# Shaping a minibinder against CheW

The target was the chemotaxis protein CheW from Methylobacterium.

Target sequence: MDKTPPPAGAANKTPPPAGAAYLLLDVAGVPCALPRAAVSEVLPLPNLFRPPTLGPLLAGFLNLGGEPVPVVDLARLFGLRAEAREPGAYDHLVLAADRATAFLVDRASDLVTVAPEAVRPVSGRQTLNGCVEAEITLGDRLVHALAPGRILTVEEQERLSALTRAAQERLAALSAG

Starting binder sequence: MAFDYRRSPSFREAVEELAERLGDREEARRRLDRFFERYRDQFLQNDRLFAASRRIIVELLLR

Predicted complex (target, then binder):
């Protein structure tokens, strides 16, 4: 978000079109992207806390100084894989900007700036659990730009919050020894 | 299995790349140290895996 107040007059020249920055992702072979502003960190080959009951969407919890952050398995969320899996050699966690959720992806491959004309907004109803906000053209490939606020429904967010609280209690109990 | 990121060749390369982009080697090292110390309990089992994501990590640390 630009915090600068808009100028009162528009007599000055229009600034050049700004590109938008995206983190490029591979989710079970499907090219995806997140806006740079939606990303706090990328973590390679994470060790996750995996309590016995995770539900269908979670790969586990990232333990940040005793604070569990739920890790959503995007391939399973998008229906691209049926089973939980062990992390591969290039698996990444993408920590969301609010640091409340992370996403497991098959690979975070690049961070690129994309000209505005390469980004075509779409309604998003047709693919990837309805969370695609735009299609990005990179060479002869289409990349699905994900809407960060639509990746999880309100119900899914509430479920994750409950699982996260349970994980916090288990981590606290393990520490209290 | 203890991975000492400060001794890895990829950490040194990341410091050089970030320092060039920031124009400040001390700040580059501080940002990379904060990143690795924050996540040291979670990962970074060997240098090869860090090397695979080094460019992305440097780009994210430029903000």

All structures and binding changes described here were computed predictions, not measurements.

## The binder's loop and helix 3

The first design carried Q42H, in the loop before helix 3. The starting binder had no reliable placement on CheW, so its Q42 had no assignable partners. With Q42H in place, the target was predicted to be engaged about as well as before. The placement remained uncertain, and the starting binder stayed as the reference, the best design so far.

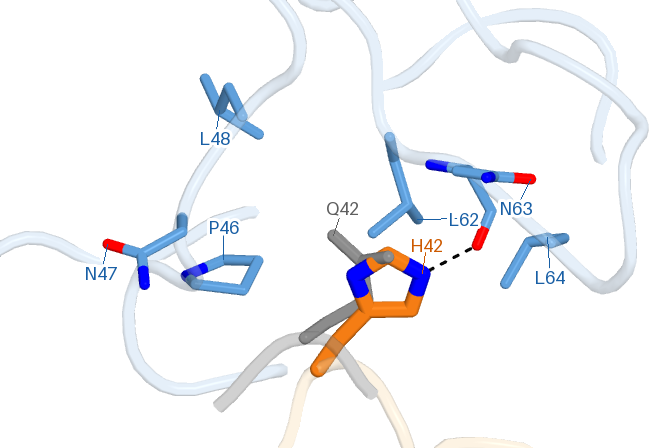
Q42H near target P46, N47, L62 and N63, with the old side chain in gray, the new one in orange and target residues in blue. The close-ups each come from a single predicted structure, whose polar contacts are dashed; the discussion ignores those that don't recur across predictions.

The next design paired F43Q in the loop with L49K in helix 3, again without known starting contacts. Grafting both onto the reference greatly improved its predicted grip, and this became the new reference. The binder now had a defined position: its Q43 hydrogen-bonded to target N47, while its K49 lay against target P44 and A89 and bonded through its backbone to target H92. Replacing two greasy side chains with polar ones may have disfavored competing arrangements, but neither mutation could be credited alone.

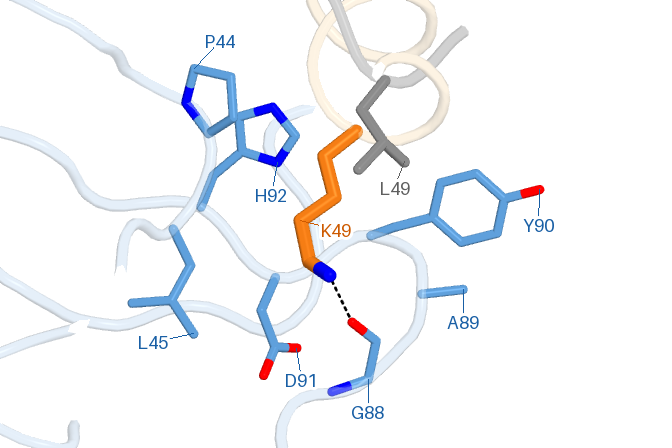
L49K, with target P44, A89, Y90 and H92 nearby.

I57F enlarged a helix 3 residue that only grazed target V42 and P44. Binding was expected to fall sharply relative to the reference. The complex could no longer be modelled with confidence, suggesting that even this light contact left little room for an aromatic ring.

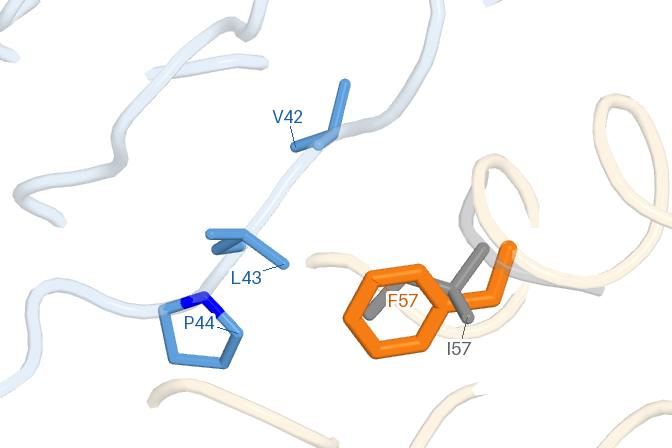
I57F beside target V42, L43 and P44.

One turn back along the helix, S53E replaced a serine that both touched and hydrogen-bonded to target H92. The mutation was unfavorable for predicted binding. Glutamate still rested against the histidine but lost the hydrogen bond, and its length or charge may have been awkward so close to the target.

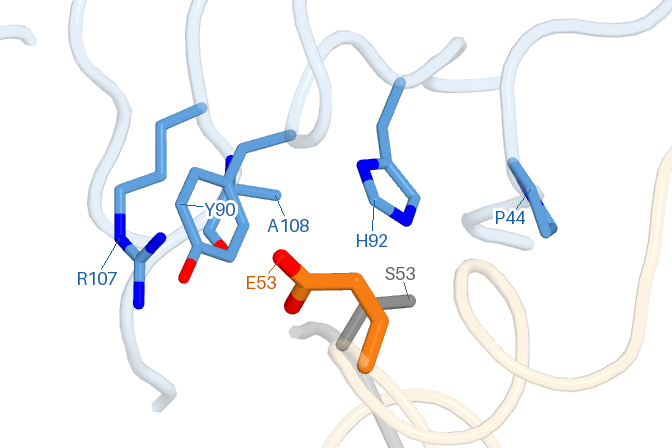
S53E among target P44, Y90, H92 and R107.

## Between helix 2 and helix 3

R40A trimmed a loop arginine that had no consistent partner on CheW. The variant was predicted to associate about as readily as the reference and was not kept. Alanine found no partner either, so this side chain probably mattered little. A new contact between binder L60 and target V39 brought no evident benefit.

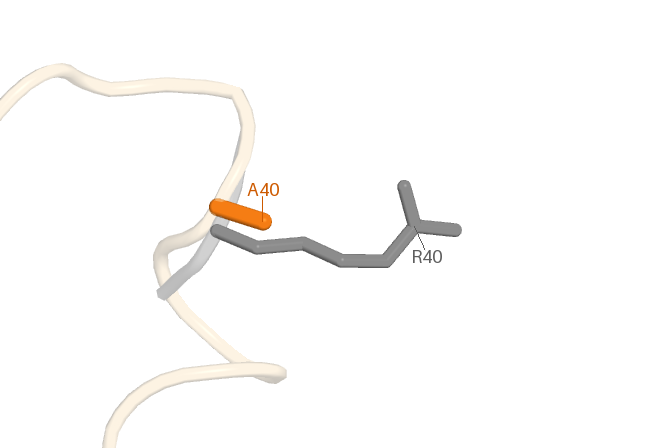
R40A in the binder's loop, with no target residue close enough to draw.

I56M altered a helix 3 residue nestled among target L23, V42, A108, S109 and D110. The main point about this mutation was that it severely weakened the modelled interaction, leaving no dependable binding geometry. Methionine is hydrophobic too, so the site probably depended on the compact, branched shape of isoleucine.

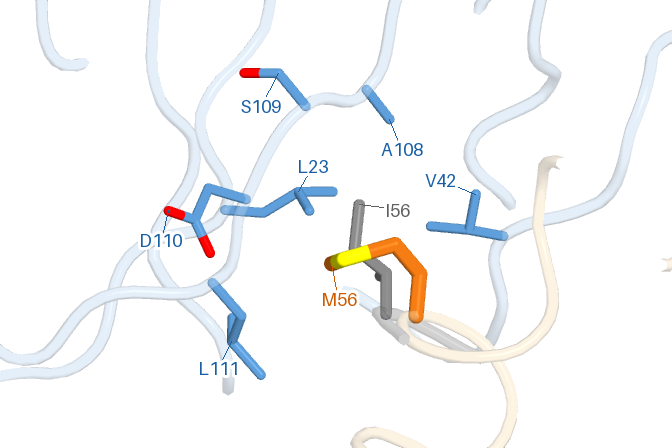
I56M surrounded by target L23, V42 and A108 to L111.

In helix 2, F35M replaced a ring that leaned on target E41 and L43. With methionine there, CheW was engaged about as well as by the reference in the prediction, and the reference stood. Binder M35 kept only the E41 contact, while binder R38, D41 and L60 picked up target R99, N63 and V39, respectively. Those additions may have offset the loss.

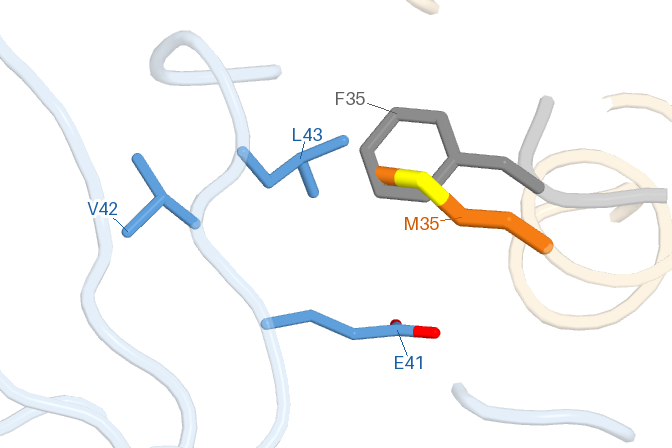
F35M next to target E41, V42 and L43.

Q43K revisited the loop glutamine that hydrogen-bonded to target N47. Adding it left the computed grip essentially unchanged, and glutamine was retained. Lysine made no lasting contact, so that bond appeared dispensable. The earlier gain from the paired mutations therefore more likely came from losing binder F43, from L49K, or from both.

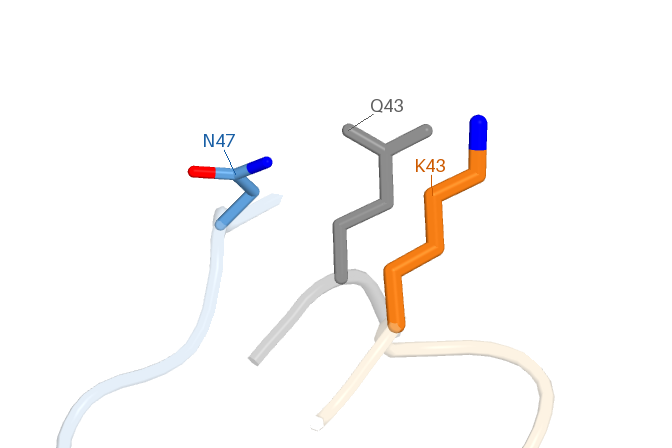
Q43K shown with target N47.

Next door, L44P replaced a loop leucine that touched target P46. Binding was expected to increase, and this design became the reference. The binder's new proline sat against the target's own P44. Because proline restricts the backbone, it may have held the loop in a shape suited to this surface.

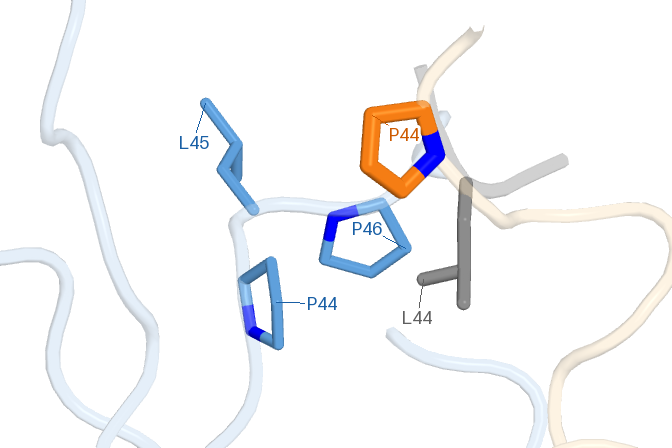
Binder L44P opposite target P44, L45 and P46.

## Along the face of helix 3

L60H changed a leucine lying against target E41, V42 and L111. It was strongly unfavorable for predicted binding, and the binder lost its well-defined position. A flat, polar imidazole was probably a poor substitute beside the target's aliphatic side chains.

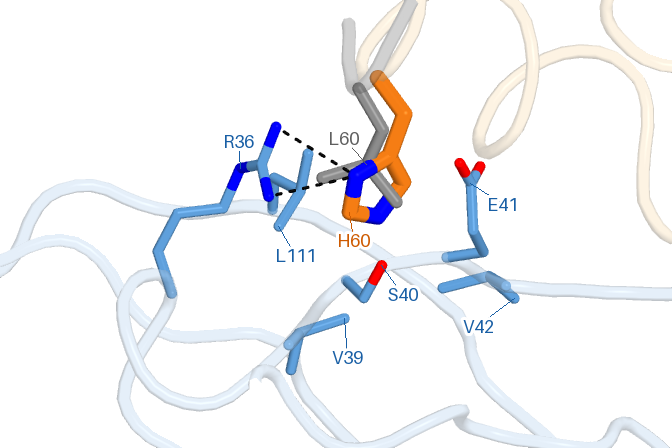
L60H near target R36, E41, V42 and L111.

I57R put a long, charged side chain where isoleucine touched target P44. This variant was modelled as associating far less readily than the reference. The arginine did form a salt bridge with target E41 and a hydrogen bond to the backbone of target V42, and binder L60 reached target R36. However, binder R38 lost its salt bridge to E41, and binder Y39 lost both its hydrogen bond to E41 and its contact with target L62. The new arginine seemed to compete for a glutamate that helix 2 already used to better effect.

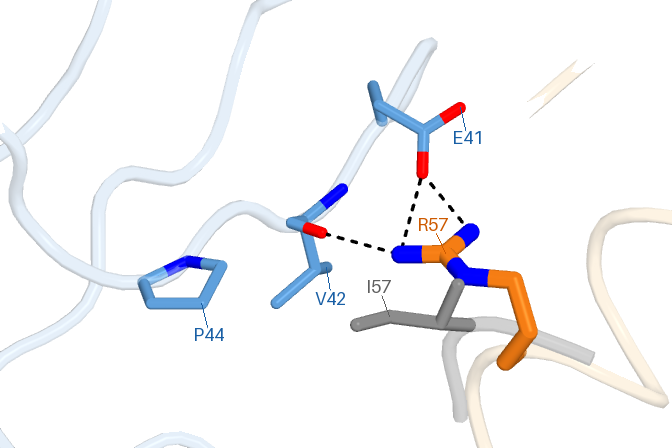
I57R alongside target E41, V42 and P44.

S53A removed the hydroxyl through which the binder's serine bonded to target H92. What stood out was a stronger predicted interaction, so the mutation was carried into the reference. Alanine kept the contact with the histidine without the hydrogen bond. Since glutamate had also lost that bond and fared worse, a small, uncharged side chain probably mattered more here than the bond did.

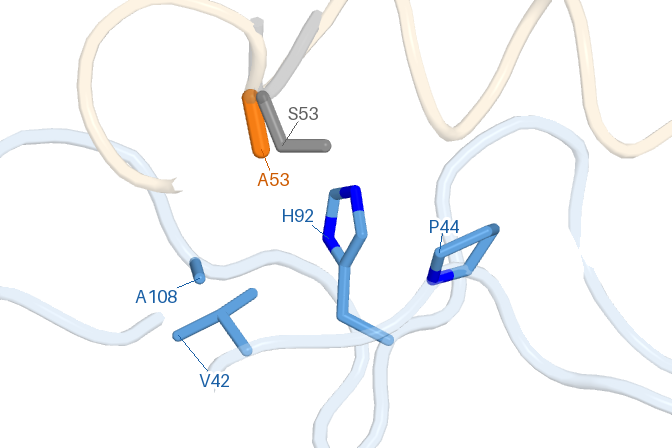
S53A with target V42, P44, H92 and A108.

I56E introduced an acid where isoleucine met target L23, V42 and A108 to D110. With it in place, predicted engagement was far poorer than for the reference, and no trustworthy arrangement emerged. The likely cost was stripping water from a carboxylate against a largely nonpolar patch, on top of losing the isoleucine's shape.

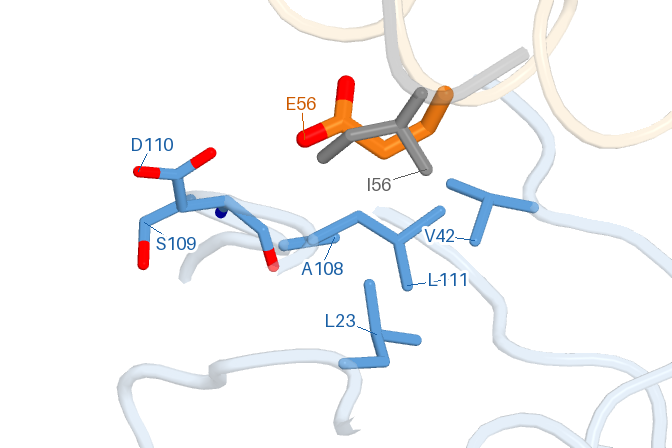
The I56E variant laid onto the earlier design's pose, beside target L23, V42 and A108 to L111.

L60K replaced the leucine that, in this reference, contacted target E41 and V42. Grafting it on loosened the computed grip drastically and left the binder's position unresolved. The neighboring glutamate offered no apparent rescue. Together with the histidine result, this suggested that the position needed nonpolar packing.

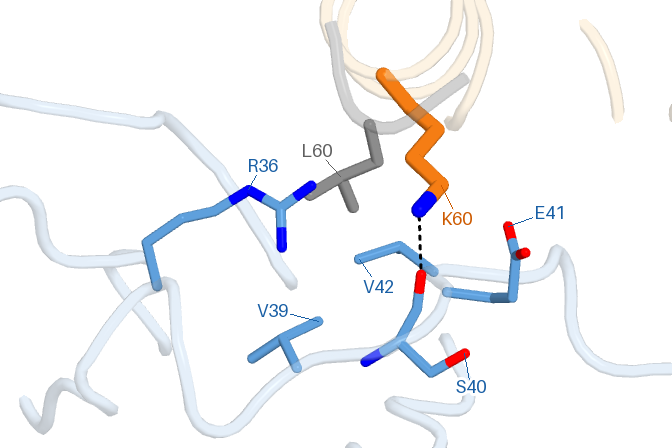
L60K facing target R36 and V39 to V42.

## Helix 3 and its flanking loops

Another design combined I56F with R63K. Binder I56 occupied its usual site around target L23 and V42, while the terminal R63 sat near the similarly charged target R36. With both mutations included, binding was expected to drop steeply, and no contacts could be read reliably. An oversized ring at position 56 would fit that site's earlier sensitivity, but the two mutations were not tested separately.

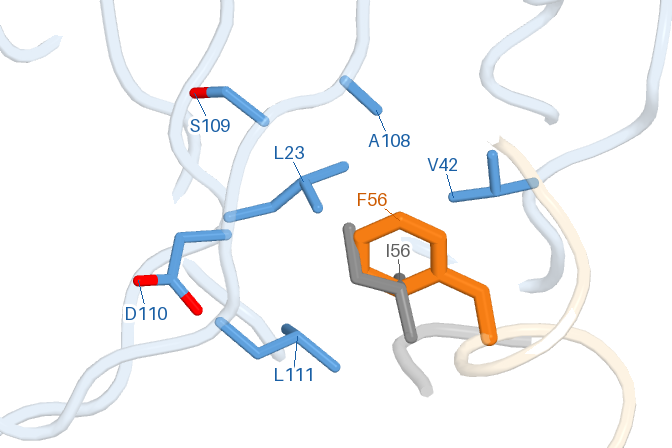
I56F amid target L23, V42 and A108 to L111.

D41G removed the side chain of a loop aspartate that touched target N47 and shared a backbone-to-backbone hydrogen bond with it. The mutation was favorable for predicted binding and was kept. Glycine made no persistent contact itself, but binder Q42 now bonded to the backbone of target N47, and binder R48 met target Y90. Packing was lost between binder Y39 and target E41, and between binder K49 and target D91. Glycine's backbone freedom may have let the loop settle so that its neighbor fitted better.

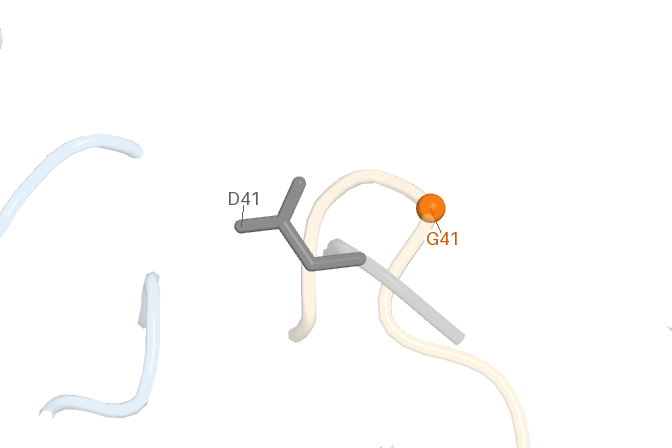
D41G with the old binder laid onto the new pose and no target residue close enough to draw.

## The assembled interface

The best design overall carried D41G, F43Q, L44P, L49K and S53A. It had a confidently modelled interface and was predicted to bind far better than the starting binder.

Final binder sequence: MAFDYRRSPSFREAVEELAERLGDREEARRRLDRFFERYRGQQPQNDRKFAAARRIIVELLLR

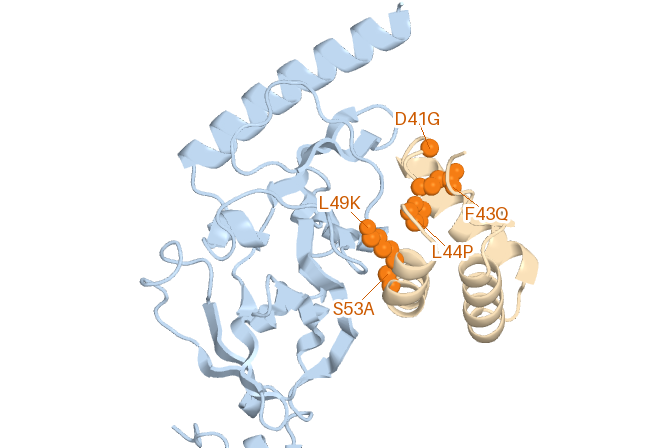
The final complex, with CheW in pale blue, the binder in pale orange and side chains that differ from the start as orange spheres.

The predictions favored an aliphatic face on helix 3: binder I56 against target L23, V42 and A108 to L111, binder I57 against target P44, and binder L60 against target E41, V42 and L111. Every design that altered one of these fared far worse, which argued against charges or rings there, and against even methionine at position 56. Binder position 53 did best with a small alanine beside target H92, and binder K49, introduced together with Q43, lay along target A89 and Y90.

Around that core, the predictions favored leaving target E41 to binder R38 and Y39, without a rival arginine at position 57. In the binder's loop they preferred glycine at 41 and proline at 44, with Q42 and Q45 hydrogen-bonding to the target's backbone, while the substitutions tried at binder 35 and 40, and lysine for glutamine at 43, made little difference. A binder for this surface was expected to do best by preserving the branched hydrophobic core, keeping position 53 small and tuning the loop's backbone.